Editing a nanobody against a Pseudomonas DUF3077 domain-containing protein

Target sequence: MTHDLDSWTTVGTETCHDLYRIKPGVHVERAFQELSALLSMVRHLTQQADKNDDPVALEAARYLSALARALGTDIESGKALRDAIH

Starting nanobody: QVQLVESGGGLVQAGGSLRLSCAASGFTSSNNAMGWYRQAPGKEREFVAAIMRSSGYTYYADSVKGRFTISRDNAKNTVYLQMNSLKPEDTAVYYCAVFIISFGDPVTVTIYWGQGTQVTVSS

Predicted starting complex, target first:
């Protein structure tokens, strides 16, 4: 997959749960929308886990937090690589 | 210690083809890209192409799109540049580069350079 050097995208260095990889070439606007959605889910689930003593909600929040971390780091890697190339 | 060894340069007529290779060693991180820059006499070093190790995602300078193809063999830790439809303006020293992505706060990229291989395209 070929990409414009001036675009800020994901680059696909990050993995999660030893199973998933961040798809390379996702434009930063879309990638941030997805990150925001993940963080909102994590916040909701941690609130539910606290309020209801719900261990499944806590486990889901931990699972999604790993995805949010991977996505955030891959976005940052995309900026760093674009800047290093340019 | 990072080492990059280029090969495959030479003299070729316009319209011809060359394939450059670069074997890398001395780093353990899988979070890298490898690629090529070139420098013609009296000009600044310019980006040619790069490829991500993990995803295989590629980058090309506009001046080489459609003519050059970058690829890599992760088992050999080697990057290749297939150069087709060569023009006299492609004449340059071609440098292999590896981009090591280090996760910290912030994320940083360190670039290591090869010694270069001469490509000369005659009319």
């Amino acid at each position: 997959m070929t990409h414009d050097l001036d675009s800020w995208t994901t680059v696909g260095t990050e993995t999660c749960h030893d199973l998933y990889r961040i798809k390379p070439g996702v434009h930063v606007e879309r990638a941030f929308q997805e990150l925001s959605a993940l963080l909102s889910m994590v916040r909701h689930l941690t609130q539910q886990a606290d309020k209801n003593d719900d261990p499944v909600a806590l486990e889901a929040a931990r699972y999604l937090s790993a995805l949010a971390r991977a996505l955030g780091t891959d976005i940052e890697s995309g900026k760093a690589l674009r800047d290093a190339i340019h | 210690q990072v080492q990059l060894v280029e090969s495959g340069g030479g003299l070729v007529q316009a319209g011809g083809s060359l394939r450059l290779s670069c074997a890398a060693s001395g780093f353990t991180s899988s979070n890298n890209a490898m690629g090529w820059y070139r420098q013609a006499p009296g000009k600044e070093r310019e980006f040619v192409a790069a490829i991500m190790r993990s995803s295989g995602y590629t980058y090309y300078a506009d001046s080489v799109k459609g003519r050059f193809t970058i690829s890599r063999d992760n088992a050999k830790n080697t990057v290749y540049l297939q150069m087709n439809s060569l023009k006299p303006e492609d004449t340059a020293v071609y440098y292999c580069a590896v981009f090591i992505i280090s996760f910290g706060d912030p994320v940083t990229v360190t670039i290591y350079w090869g010694q270069g291989t001469q490509v000369t395209v005659s009319s």

The site combined a helical stretch of the target, T73 to I85, with loop residues including V11, G12, P24 and G25. The binder's CDR3 lay mainly along the helix, its CDR2 spanned the loops and target L81, and its framework residues Y37 and F47 met target I85. Nothing was measured: structures came from a prediction model, and each effect reflects that model's score for the interface.

1. The first candidate combined M to F at position 52 with Y to A at position 57, both in CDR2. M52 had rested against target V11 and L81, and Y57 against P24 and G25. The pair was predicted to weaken binding greatly. No reliable pose emerged, and the two effects could not be separated.

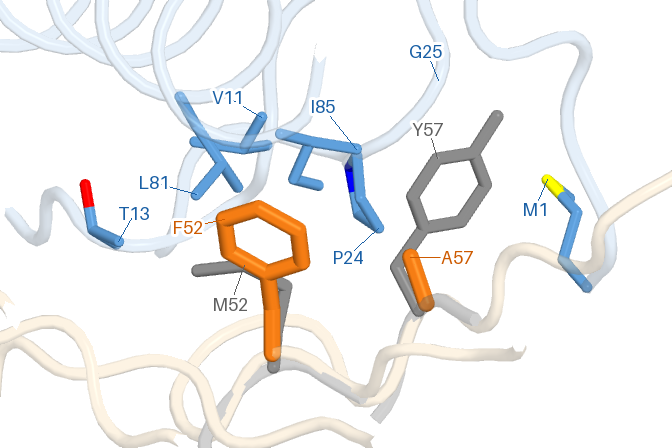
Edits to F52 and A57 overlaid on the baseline pose, with old side chains gray, new ones orange and target residues, including V11, P24, G25 and L81, blue. Here and below, any dashes link polar atoms that lie close in one sampled model; the text counts only contacts that most of the models share.

2. The edit was S to Y at position 54, where the CDR2 serine grazed target G12 and R21. This candidate was a poorer predicted binder. Its placement was uncertain; a bulky ring may fit badly beside the target loop.

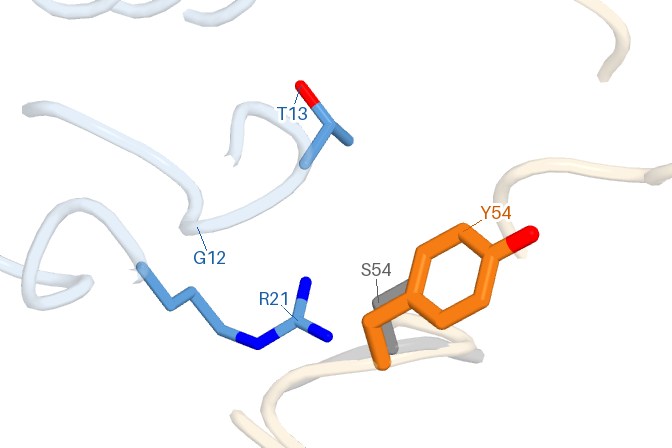
S to Y at position 54, overlaid near target G12, T13 and R21.

3. S to D at position 54 came with I to V at position 111, in CDR3. S54 had grazed target G12 and R21, while I111 leaned on A84. The candidate was superior by the score and became the baseline. D54 remained peripheral, V111 only brushed A84, and binder F47 lost target L5. Aspartate might complement the positive R21, but no salt bridge appeared, and neither edit could be credited alone.

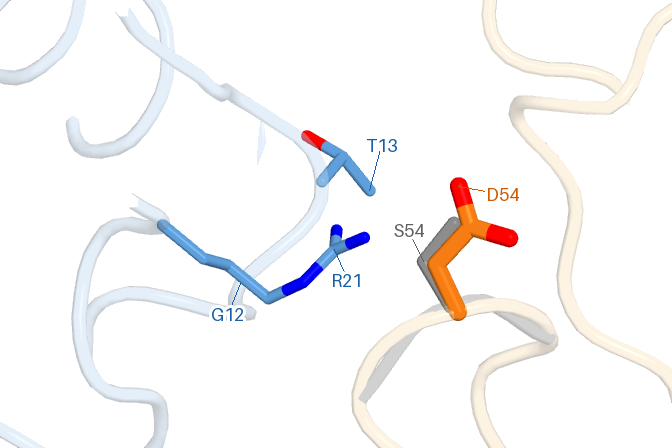
S to D at position 54, beside target G12, T13 and R21.

4. In CDR1, A to I at position 33 replaced a methyl group that just reached target L81. Predicted binding diminished sharply. The model found no dependable pose, perhaps because the branched side chain lacked room against the helix.

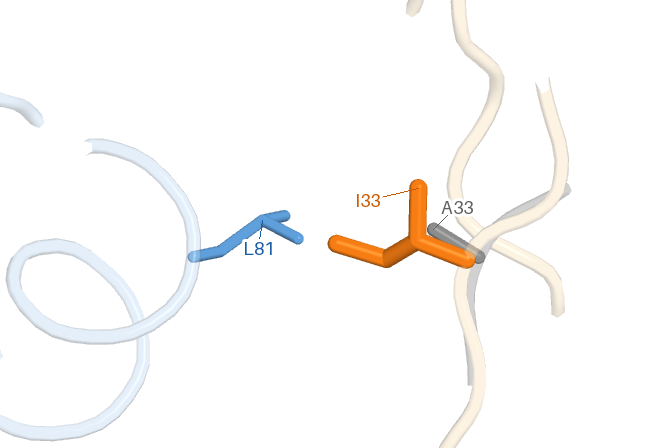
A to I at position 33, overlaid near target L81.

5. Y to F at position 57 removed a hydroxyl from the ring on target P24 and G25, while F to Y at position 99 added one to the CDR3 ring on L81, A84 and I85. The result was inferior by the score, with no trustworthy pose. Burying a polar group at 99 could have been costly, but so could losing one at 57.

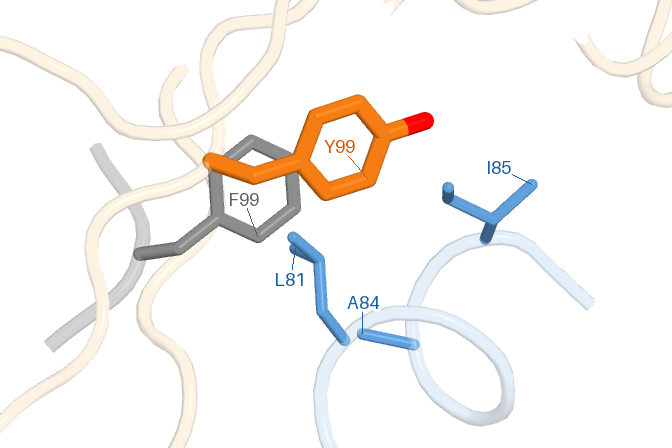
F to Y at position 99, with target L81, A84 and I85.

6. F to V at position 99 replaced the ring covering target L81, A84 and I85. This made a much poorer predicted binder that could not be placed reliably. Valine was probably too short to span that hydrophobic patch.

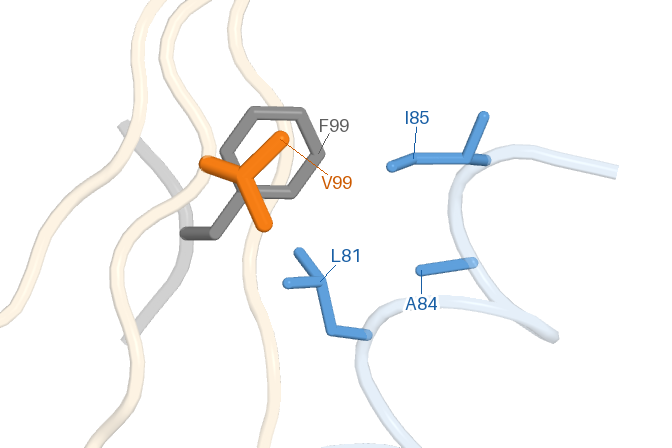
F to V at position 99, with target L81, A84 and I85.

7. D to S at position 54 accompanied P to Y at position 106, in CDR3. D54 had skimmed target G12 and R21, and P106 had skimmed E76. The score was essentially unchanged, so the baseline stayed. Both new residues remained marginal; binder V107 gained target A80, while binder F103 lost E14. Either the aspartate mattered little or the edits offset each other.

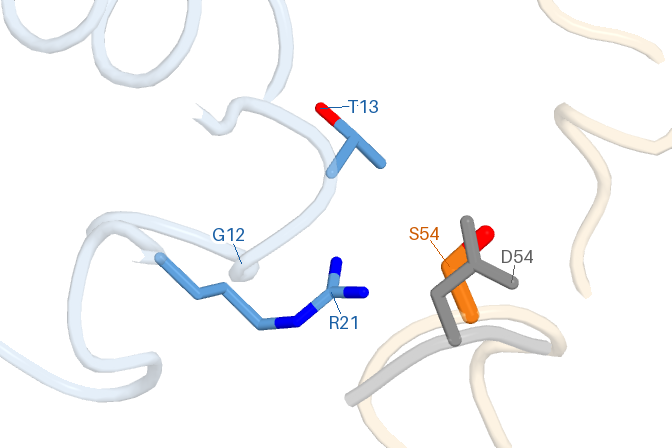
D to S at position 54, beside target G12, T13 and R21.

8. S to E at position 55 altered a CDR2 serine that hydrogen-bonded to the backbone of target V11 and nestled against G12 and P24. The edit was predicted to weaken binding severely. No convincing pose remained, and a long, charged side chain presumably could not reproduce that close fit.

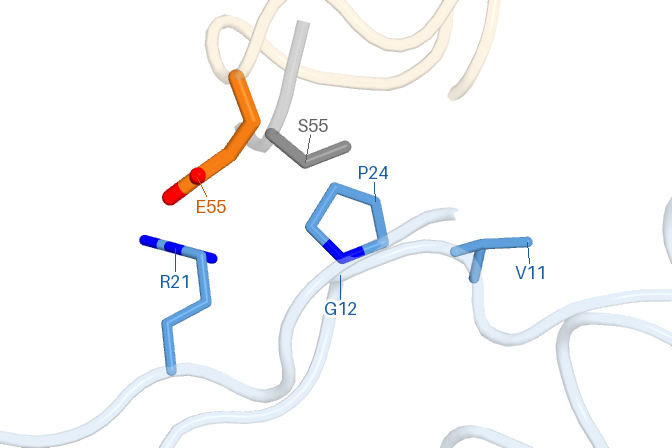
S to E at position 55, overlaid near target V11, G12, R21 and P24.

9. Y to A at position 57, now alone, removed the ring lying on target P24 and G25. The candidate was inferior by the score. The binder shifted: A57 met target H3, and binder N32, F47 and A50 picked up target L81, L5 and I85, respectively. However, M52 lost target V11, and S55 lost its hydrogen bond and G12 contact, suggesting that tyrosine held CDR2 in register.

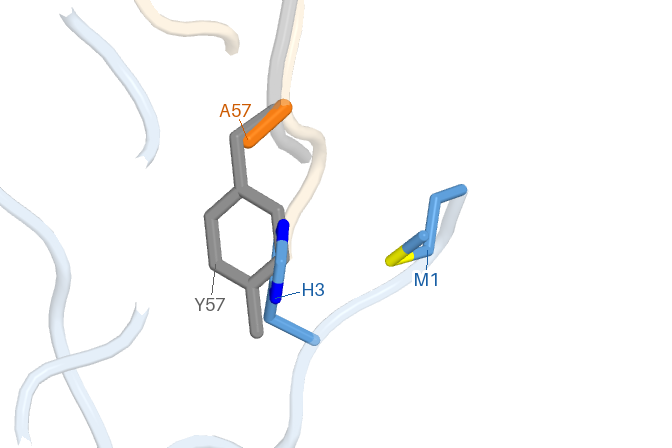
Y to A at position 57 near target M1 and H3, with the old binder overlaid on the new pose.

10. F to M at position 103 exchanged a CDR3 ring touching target E14 and T73. Predicted binding held about level, and the edit was not kept. Methionine retained only T73, so the E14 contact seemed dispensable.

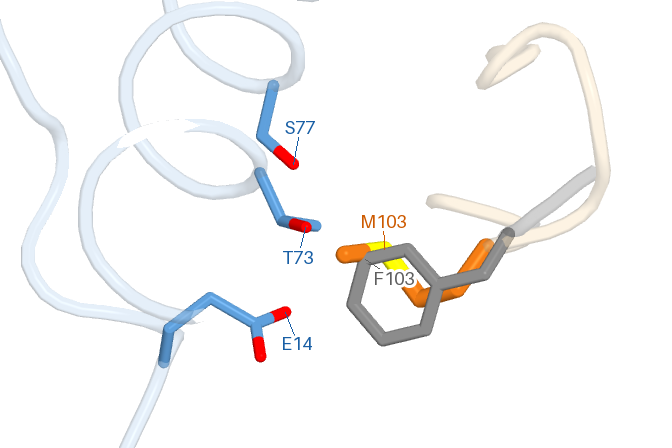
F to M at position 103, with target E14, T73 and S77.

11. P to Q at position 106 changed a residue in glancing contact with target E76. It was predicted to boost binding and entered the baseline. Glutamine also hardly reached E76, and binder F103 lost target E14, so the contacts did not explain the gain. Removing proline's backbone constraint may have helped CDR3 settle.

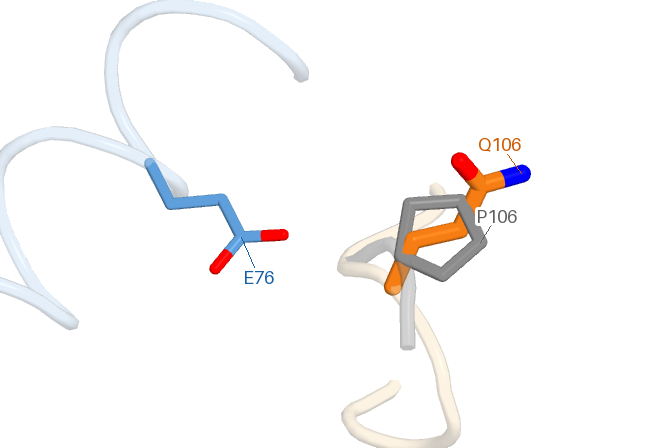
P to Q at position 106, beside target E76.

12. S to G at position 55 removed the side chain of the serine bonded to target V11 and adjoining G12 and P24. The candidate was far inferior by the score and lacked a credible pose. Since glutamate had also fared badly, the position probably needed a small hydrogen-bonding group, and smallness alone was insufficient.

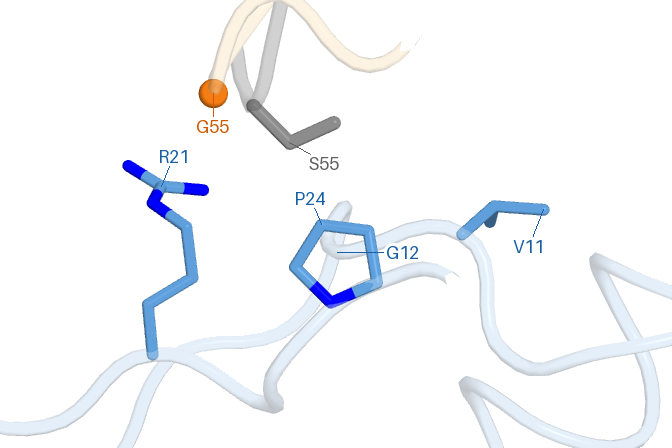
S to G at position 55, overlaid near target V11, G12, R21 and P24.

13. A to R at position 33 replaced an alanine that by now sat against target L81. This was predicted to diminish binding greatly. As with isoleucine, the pose was unresolved, consistent with a tight space that would also suit a charge poorly.

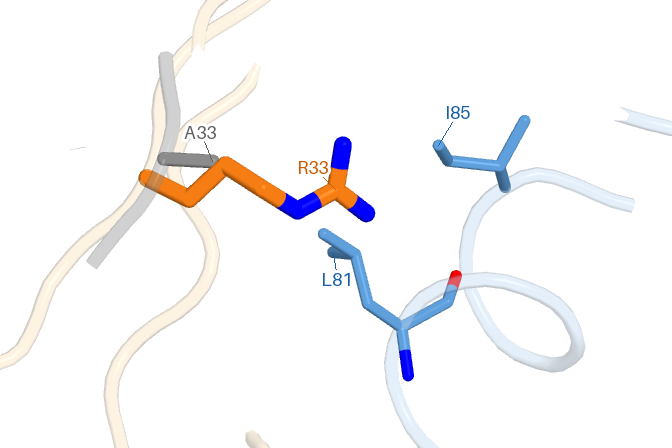
A to R at position 33, overlaid near target L81 and I85.

14. F to M at position 99 put a flexible chain where the ring met target L81, A84 and I85. The candidate was a poorer predicted binder. M99 kept only L81, binder Y37 moved its hydrogen bond from the I85 backbone to that of A84, and binder D54 closed on target R21. Methionine apparently filled the patch better than valine but less fully than phenylalanine.

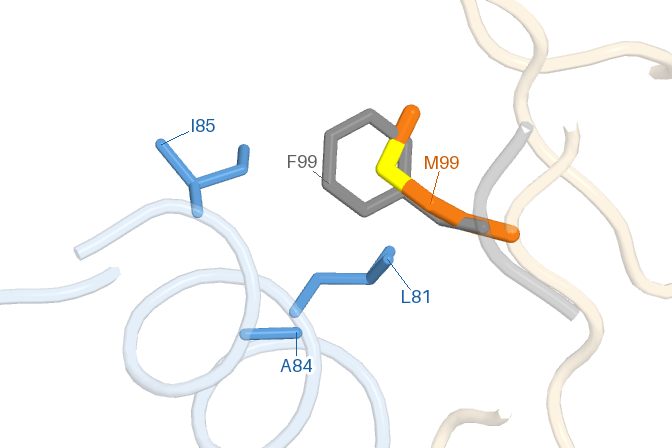
F to M at position 99, with target L81, A84 and I85.

15. V to M at position 109 lengthened a CDR3 residue seated on target A80 and A84. Predicted binding weakened drastically, leaving no reliable pose. Those alanines likely let the helix approach too closely to admit a longer side chain.

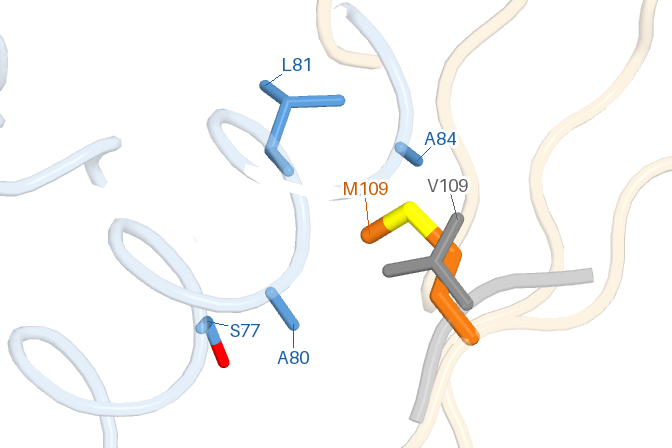
V to M at position 109, with target S77, A80, L81 and A84.

16. Y to H at position 57 substituted a smaller, more polar ring for the one on target P24 and G25. It gave a much poorer predicted binder. In a shifted pose, H57 met target T9, binder D54 formed a salt bridge with target R21, and binder N32 and A50 reached the helix. As with alanine, M52 lost target V11 and S55 lost its hold on V11 and G12, which the new contacts apparently could not offset.

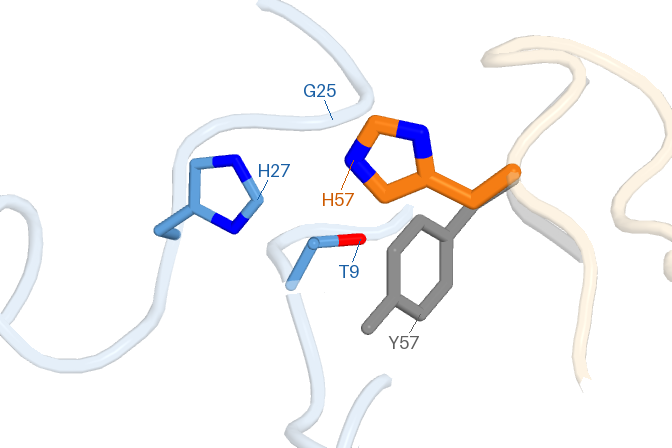
Y to H at position 57 near target T9, G25 and H27, with the old binder overlaid on the new pose.

17. S to D at position 55 was paired with Y to H at position 59, also in CDR2. S55 had bonded to the target V11 backbone, and Y59 by now touched both L81 and I85. The candidate was far inferior by the score, its placement uncertain. Earlier results made losing serine a plausible cause, though histidine may have contributed.

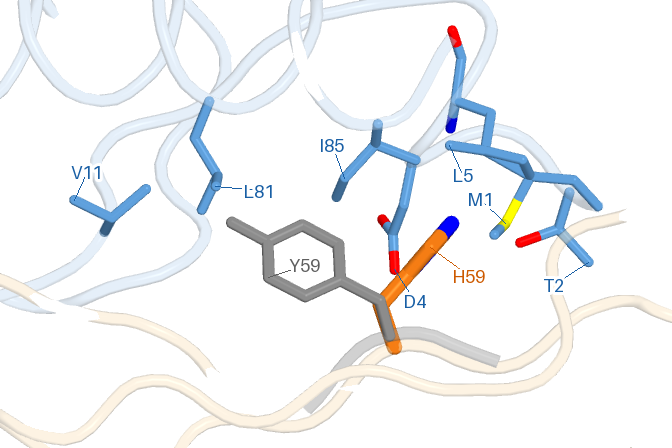
Y to H at position 59, overlaid near target L5, V11, L81 and I85.

18. Y to M at position 59 replaced the ring against target L81 and I85. The edit was predicted to strengthen binding and was kept. M59 retained L81, while binder Y57 gained a hydrogen bond to target T9 and contact with V11. The slimmer methionine may have given that neighboring tyrosine room to settle.

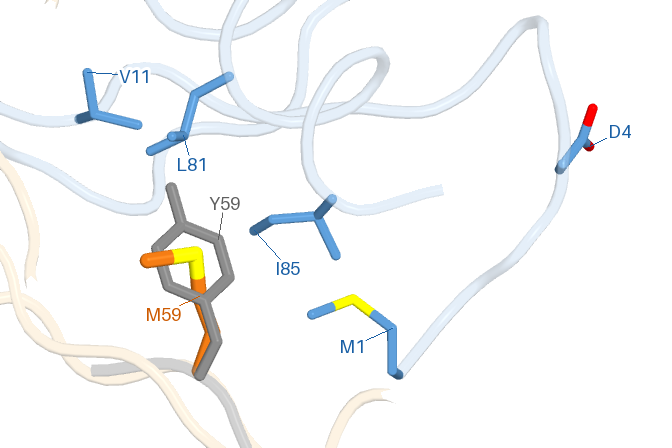
Y to M at position 59, with target V11, L81 and I85.

The best design overall was candidate 18: QVQLVESGGGLVQAGGSLRLSCAASGFTSSNNAMGWYRQAPGKEREFVAAIMRDSGYTMYADSVKGRFTISRDNAKNTVYLQMNSLKPEDTAVYYCAVFIISFGDQVTVTVYWGQGTQVTVSS

It carried D54, M59, Q106 and V111 and was a far better predicted binder than the start, although its modelled interface was only moderately confident.

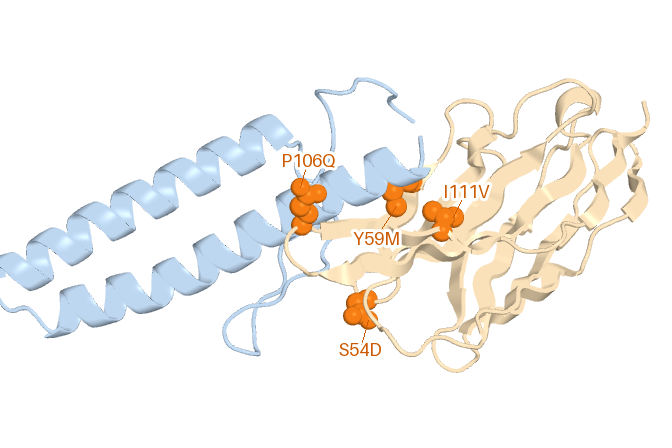
The final complex, with the target pale blue, the binder pale orange and side chains differing from the start as orange spheres.

Along the target helix, the predictions favored closely fitted hydrophobic side chains: phenylalanine at binder position 99 over L81, A84 and I85, compact valine at 109 against A80 and A84, and alanine at 33 and methionine at 59 beside L81. At the target loops, they favored serine at 55 for the V11 backbone and tyrosine at 57 for T9, V11, P24 and G25. Binder M52 bridged the two regions, and Y37 and the V107 backbone hydrogen-bonded to target I85 and E76, though none of these three was tested alone.

Peripheral binder positions were more forgiving, with methionine tolerated at 103 and glutamine preferred to proline at 106, while D54 and V111 were supported only as a pair. The predictions disfavored added bulk at 33, 54 or 109, smaller side chains at 57 or 99, and every tested replacement of S55.